# Reshaping a minibinder against CsaA

CsaA is a bacterial chaperone associated with protein secretion, and the target here came from Gammaproteobacteria.

Target sequence: MKDKTSFDSFSALDMRAGTIIKVEESKTSKPIWRMTIDLGPELGPRMSCGAYTNYNDLELQGIQVICIVNLDTMKMGHEKSEVLVLGVSDGSGRTIPLTTEKHVDNGEYVF

The binder was a 74-residue miniprotein.

Starting sequence: MIYYLGNLEFDSDEGTLTYNTDDPELLEKIQDNIKWFMLVYGPLLDVDDPEDIKDFLQEKQIAVEDIIEEYENQ

Computed backbone of the complex, before any changes:
């Protein structure tokens, strides 16, 4: 377990629900999924790359995900991630993205 | 084993990627990028395959050069 932290550390993160609207292979030595995520009218579309080796592109399109939107852009080769998509390990080391249990509007705040 | 490319250093026994610089502001920017990068790409890396490690470092070096260029032009 990590050390105790403050509620202000949690509040500093801007987290939003979004929908994956486009999935392409990244232009990297090991291709992964380059996703375009609709984060609603305020934020618009944002890019993120995720490994998701147990998913094809059609399985990822249309699902809602939870994103941190206020980190500096992560760069990888010539690709970039503007938002961090939250995920958990599936017990075999593969990443499962977190989702909303029911449909919500894109850009809704996570708390 | 320790692998190097430019100022990047990867320890294949520990699975750690670090960047060496005397500029603490630049270091902070690159370290945050490295932490997120390792979260995404770290699980894909075969630490027993030197060619995989070499490709991995090249992908990150490209990104580091871009970060440095932006930092120097701010």
């Amino acid at each position: 377990m990590k050390d105790k932290t403050s509620f202000d550390s949690f509040s500093a993160l801007d987290m939003r629900a979004g929908t994956i609207i486009k999935v392409e292979e990244s232009k990297t030595s090991k291709p992964i999924w380059r996703m375009t995520i609709d984060l609603g009218p305020e934020l618009g579309p944002r890019m993120s790359c995720g490994a998701y080796t147990n998913y094809n592109d059609l399985e990822l399109q249309g699902i809602q995900v939870i994103c941190i939107v206020n980190l500096d852009t992560m760069k990888m080769g010539h690709e970039k991630s503007e938002v961090l998509v939250l995920g958990v390990s599936d017990g075999s080391g593969r990443t499962i993205p977190l989702t909303t249990e029911k449909h919500v509007d894109n850009g809704e705040y996570v708390f | 084993m320790i692998y190097y490319l430019g100022n990047l250093e990867f320890d294949s026994d520990e699975g750690t990627l670090t960047y060496n610089t005397d500029d603490p502001e630049l270091l902070e920017k690159i370290q945050d990028n490295i932490k997120w990068f390792m979260l995404v790409y770290g699980p894909l890396l075969d630490v027993d395959d030197p060619e995989d490690i070499k490709d991995f470092l090249q992908e990150k070096q490209i990104a580091v050069e871009d970060i440095i260029e932006e930092y120097e032009n701010q």

The site spanned short strands and loops of the target, including T28 to I32, C49 to T53 and L71 to L84. Two binder helices lay against it, the first mainly through nonpolar side chains and the second through many charged ones. All structures and binding changes were computed, not measured. Each design was compared with the best so far, called the working design.

## W36->M and E70->Y

According to the structural model, W36->M with E70->Y greatly decreased binding. In helix 1, W36 had rested against target L71, M74, S81, V83 and L84; in helix 2, E70 had formed a salt bridge with target K75. The binder shifted pose, with methionine only grazing target K2 and tyrosine finding no steady partner. Losing either the broad ring or the charge could have been responsible.

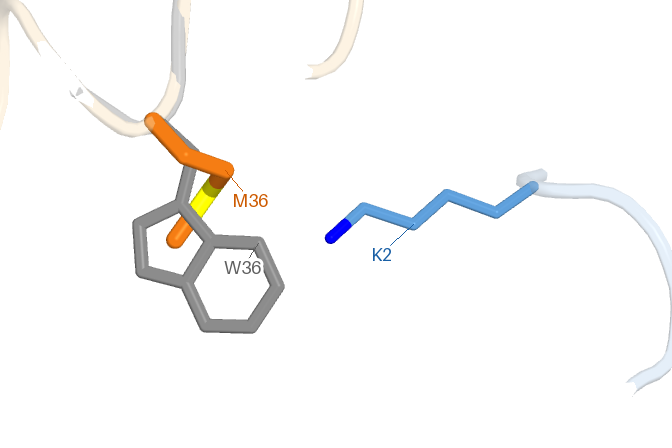
W36->M near target K2, with the old binder laid onto the new pose, the old side chain gray, the new one orange and target residues blue. Each close-up shows one of several predicted models, with close polar atoms joined by dashes; the text goes by what most predictions agree on, which may be fewer bonds.

## N33->G and L39->F

The helix 1 swaps N33->G and L39->F sharply weakened predicted binding. N33 had hydrogen-bonded to the backbone of target T73 and leaned on M74, whereas glycine merely brushed M74. Phenylalanine met target L84 more fully than leucine had, but this apparently could not offset the lost bond or glycine's tendency to loosen a helix.

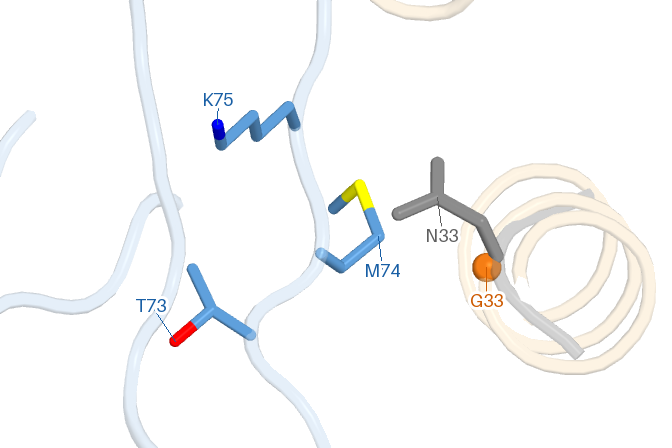
N33->G beside target T73, M74 and K75.

## Y41->H and D52->E

Y41->H in helix 1 with D52->E in helix 2 was predicted to be unfavorable for binding. Histidine still lay against target I32 and M76, and glutamate kept the salt bridge to target K30. The contacts did not explain the decline, although a smaller, more polar ring might suit those nonpolar neighbors less well.

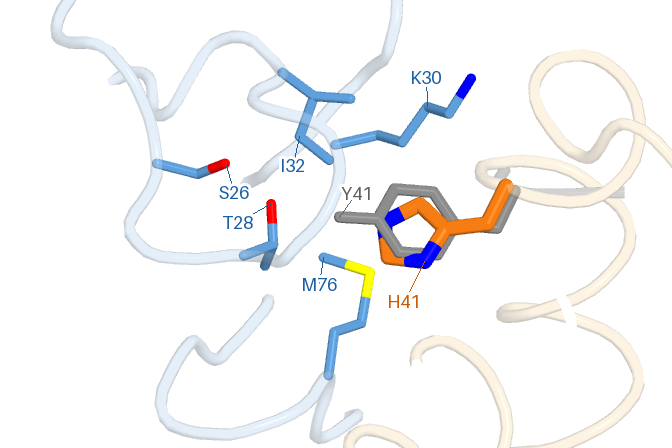
Y41->H among target S26, T28, K30, I32 and M76.

## L39->S and V40->M

In the model, L39->S with V40->M, both in helix 1, decreased binding. Serine gave up a faint contact with target L84. Methionine pressed against target I32, C49, G50 and M76, where valine had made only light contact, and binder N33 switched its hydrogen bond from the target's T73 backbone to that of K75. Added packing did not ensure a better design.

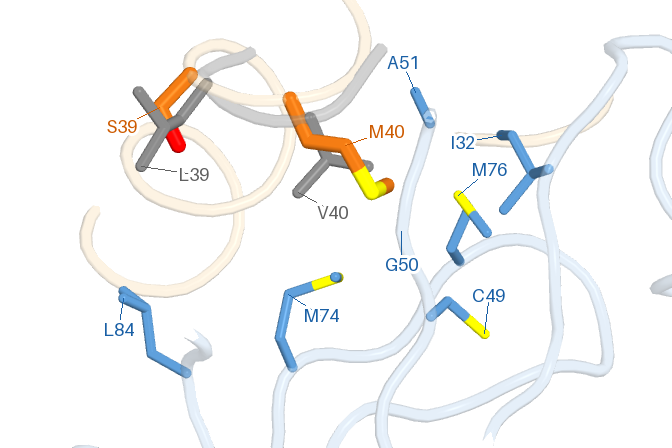
V40->M and L39->S near target I32, C49, G50, M76 and L84.

## L45->P and D46->S

The loop swaps L45->P and D46->S greatly weakened predicted binding. Both original residues had only skimmed target K30, yet the variant could not be placed reliably on the target. Proline restricts the backbone and aspartate often stabilizes turns, so the pair may have disturbed the connection between the helices.

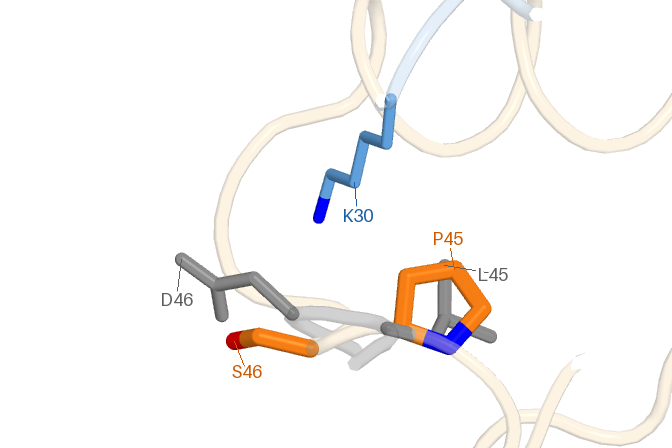
L45->P and D46->S near target K30, with the variant laid onto the earlier pose.

## V40->Y and D55->I

V40->Y with D55->I was computed to be unfavorable for binding. From helix 1, tyrosine reached away from valine's neighbors to target L84 and T95, and hydrogen-bonded to the V85 backbone. In helix 2, isoleucine grazed target S29 as aspartate had. The new contacts offered no explanation, but a larger residue at binder position 40 had again accompanied a decline.

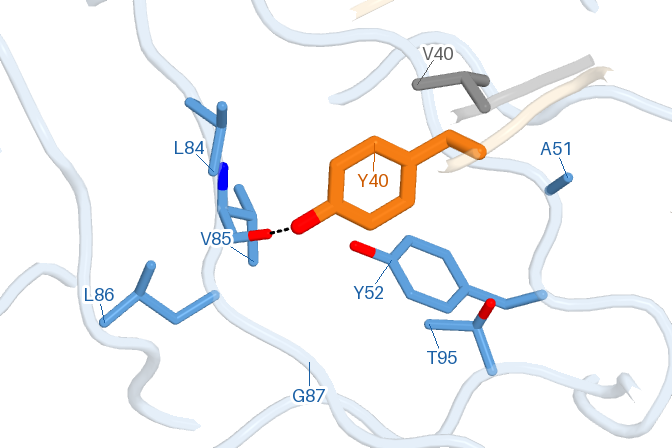
V40->Y near target A51, L84, V85 and T95.

## L45->I and E59->Q

According to the structural model, L45->I with E59->Q decreased binding. The loop isoleucine lost leucine's light touch on target K30. In helix 2, glutamine kept the backbone hydrogen bond to target G77 but traded glutamate's contacts with T28 and S29 for packing on M76 and G77. Either that shift or a branched residue reshaping the loop might have been costly.

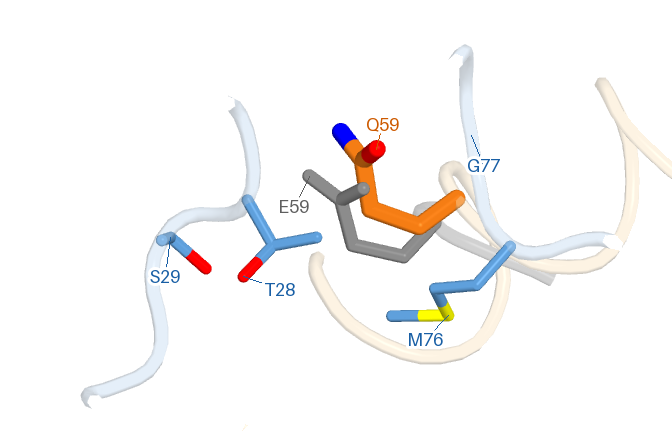
E59->Q beside target T28, S29, M76 and G77.

## D55->N and E59->D

The helix 2 swaps D55->N and E59->D left predicted binding essentially as it was. Asparagine settled closer against target S29. Aspartate preserved glutamate's contacts with target T28, S29 and G77 and added a hydrogen bond to the S29 side chain, so the shorter acid seemed an adequate substitute. The starting sequence remained the working design.

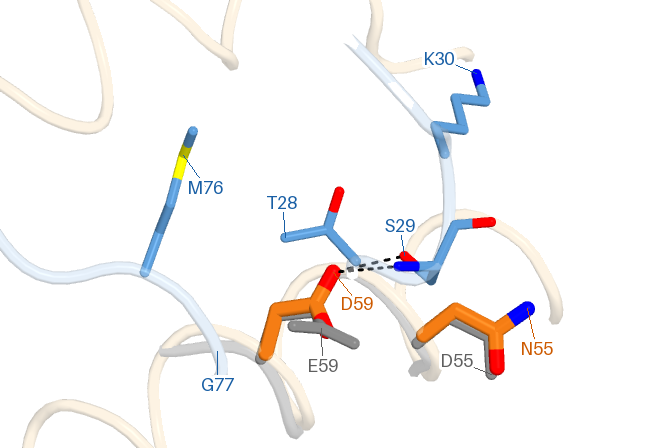
E59->D and D55->N near target T28, S29, K30 and G77.

## E59->L and A63->G

E59->L with A63->G, both in helix 2, was predicted to be favorable for binding. Leucine gave up the hydrogen bond to target S29 but lay against T28, M76 and G77, keeping the backbone bond to G77. Glycine shed alanine's packing on target K75 and M76. Meanwhile, binder Y41 and L44 gained contact with target K30, and binder N33 bonded to the K75 backbone. A nonpolar side chain and a missing methyl group may together have let the helices seat better. This became the working design.

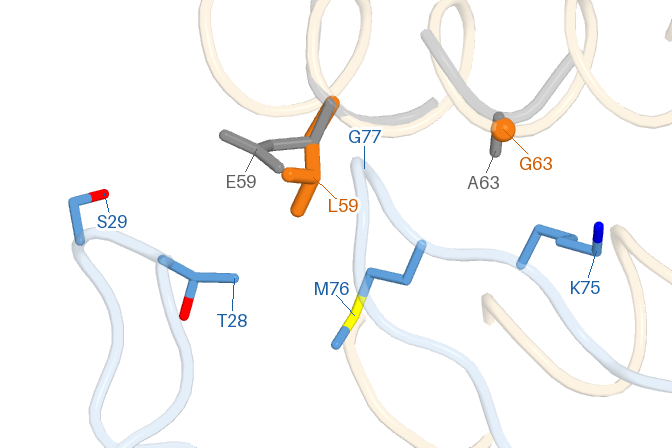
E59->L and A63->G beside target T28, S29, K75, M76 and G77.

## K29->E and W36->N

In the model, the helix 1 swaps K29->E and W36->N greatly decreased binding, and no dependable pose emerged. Binder K29 had formed a salt bridge with target D72, which glutamate would be expected to repel. Small, polar asparagine was also a poor match for the largely nonpolar patch that W36 had covered. Either change could have undone the interface.

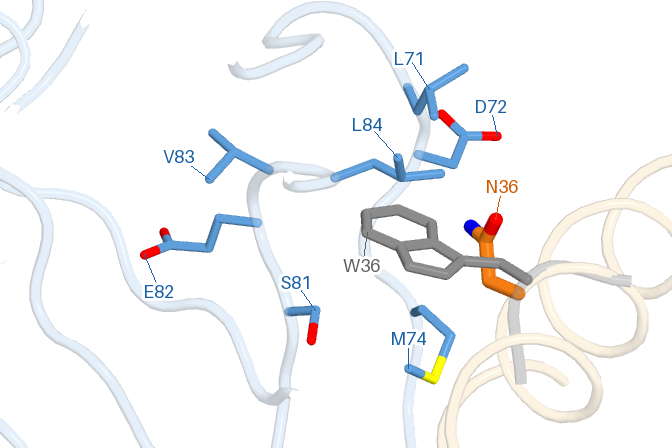
W36->N near target L71, M74, S81, V83 and L84, with the variant laid onto the earlier pose.

## Q31->E and K60->E

Q31->E in helix 1 and K60->E in helix 2 strengthened predicted binding. Position 31 had no steady target contact before or after. K60 had hydrogen-bonded to the backbone of target K75, which glutamate only brushed. Binder Y41 gained packing on target T28 and hydrogen bonds to S29 and the K30 backbone, while binder N33, F37 and L44 lost some contacts. Extra negative charge may have suited this lysine-bearing site, though neither swap was tested alone. Both joined the working design.

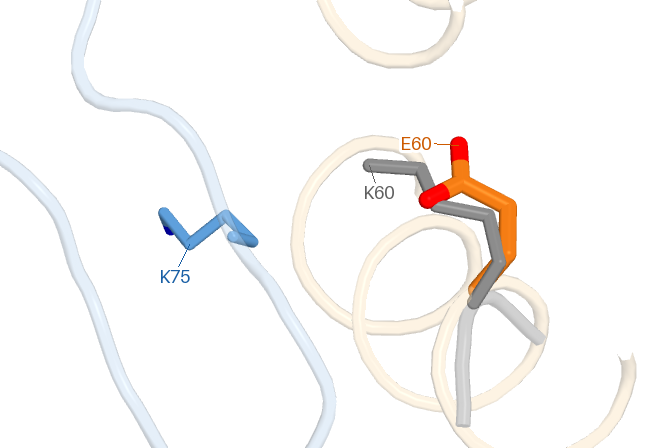
K60->E beside target K75.

## L45->K and I67->V

L45->K with I67->V was computed to be highly unfavorable for binding, leaving the pose uncertain. The loop swap put a positive charge where leucine had grazed target K30, and the helix 2 swap shortened a side chain resting on target K75. Every replacement of L45 had accompanied a decline, hinting at a structural role, though always alongside another swap.

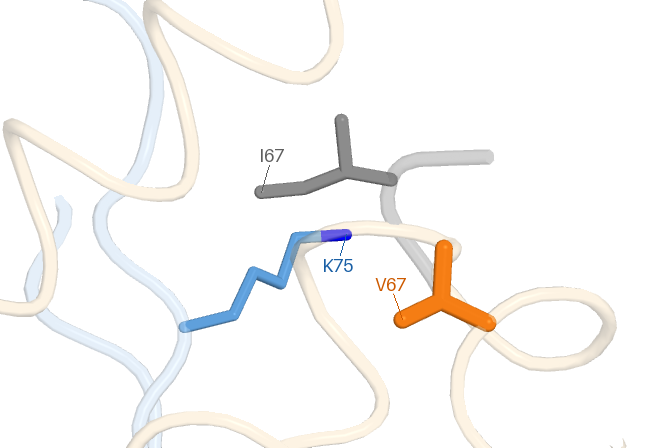
I67->V near target K75, with the variant laid onto the earlier pose.

## N33->E and E70->W

According to the structural model, N33->E with E70->W decreased binding. In helix 1, glutamate retained asparagine's contact with target M74 and its bond to the K75 backbone, and added packing on K75. In helix 2, tryptophan lost the K75 salt bridge and found no lasting partner. Binder Y41 also lost its hold on target T28, S29 and the K30 backbone. These losses plausibly outweighed modest packing gains elsewhere.

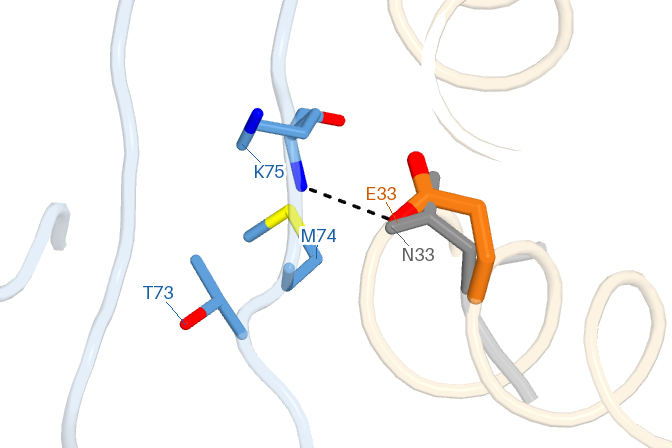
N33->E beside target T73, M74 and K75.

## G63->P and I67->L

The helix 2 swaps G63->P and I67->L sharply weakened predicted binding. Proline met target K75 more fully than glycine had, but leucine largely lost isoleucine's contact with that lysine, and binder Y41 left target T28. Proline cannot donate a helical backbone hydrogen bond and may have distorted the helix.

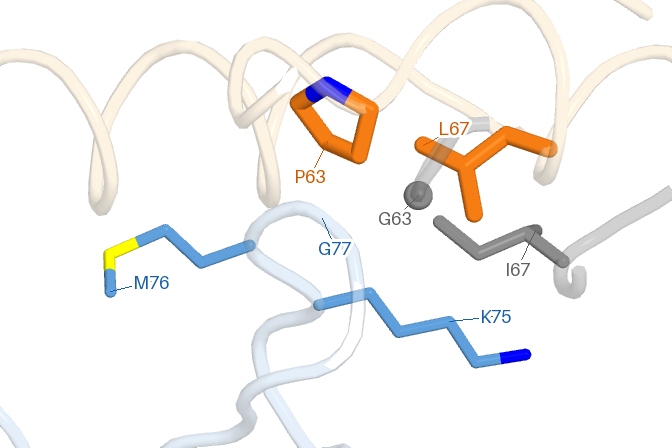
G63->P and I67->L near target K75, M76 and G77.

## L59->E and G63->A

L59->E with G63->A, restoring the original helix 2 residues, was predicted to be unfavorable for binding. Glutamate hydrogen-bonded to target S29 and alanine rested on target K75, but binder Y41 lost contact with target I32. The reversal supported the leucine and glycine pair without separating their contributions.

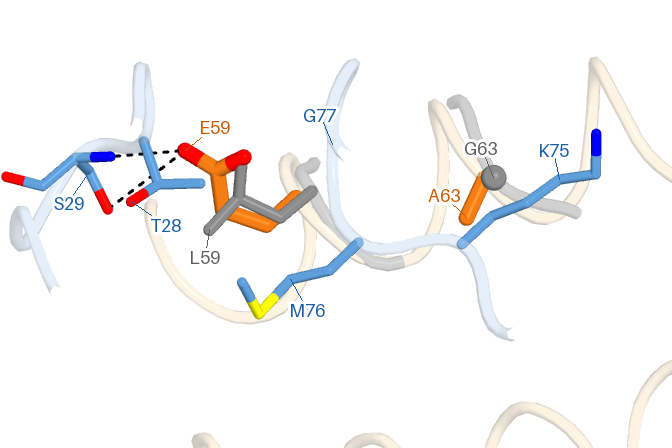
L59->E and G63->A beside target T28, S29, K75, M76 and G77.

## L44->Q and L59->Q

In the model, L44->Q with L59->Q decreased binding. In helix 1, Q44 kept the backbone bond to target K30 and contact with A51, but no longer lay against K30. In helix 2, Q59 retained leucine's contacts with target T28 and G77, while binder D55 slipped off target S29. Polar amides probably covered these surfaces less effectively than leucines.

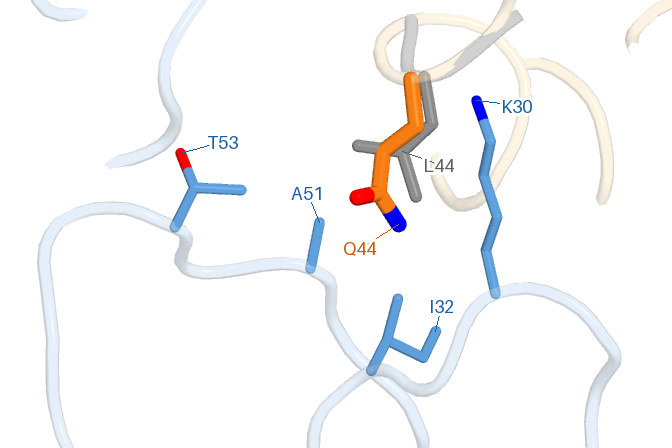
L44->Q among target K30, I32, A51 and T53.

## The final design

The best design carried Q31->E, E59->L, K60->E and A63->G. It had a confidently modelled interface and was predicted to bind far better than the starting sequence.

Final sequence: MIYYLGNLEFDSDEGTLTYNTDDPELLEKIEDNIKWFMLVYGPLLDVDDPEDIKDFLQLEQIGVEDIIEEYENQ

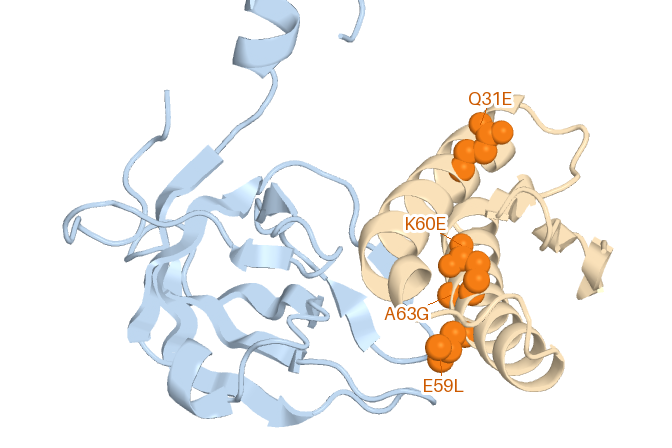
The final complex, with the target pale blue, the binder pale orange and the side chains that differ from the start as orange spheres.

## What CsaA wants from a binder

Because swaps came in pairs, individual preferences remained inferences. On binder helix 1, the predictions favored a broad aromatic W36 over target L71, M74, V83 and L84, with F37 against M76. They favored Y41, whose ring covered target I32 and M76 while it hydrogen-bonded to S29 and K30, a nonpolar L44 against K30 and A51, and a hydrogen-bonding N33 beside the K75 backbone.

On helix 2, they favored acids facing the target's lysines, with D52 at K30 and D66 and E70 at K75, where I67 added packing. Binder I62 rested on target G77 and H78. Leucine at 59 with glycine at 63 was preferred, as was the glutamate pair at 31 and 60.

The predictions argued against replacing binder W36 or L45, putting an acid opposite target D72, enlarging V40, exchanging E70 for an aromatic residue, and placing proline in the loop or helix 2. Extra contacts alone were no guarantee of better predicted binding.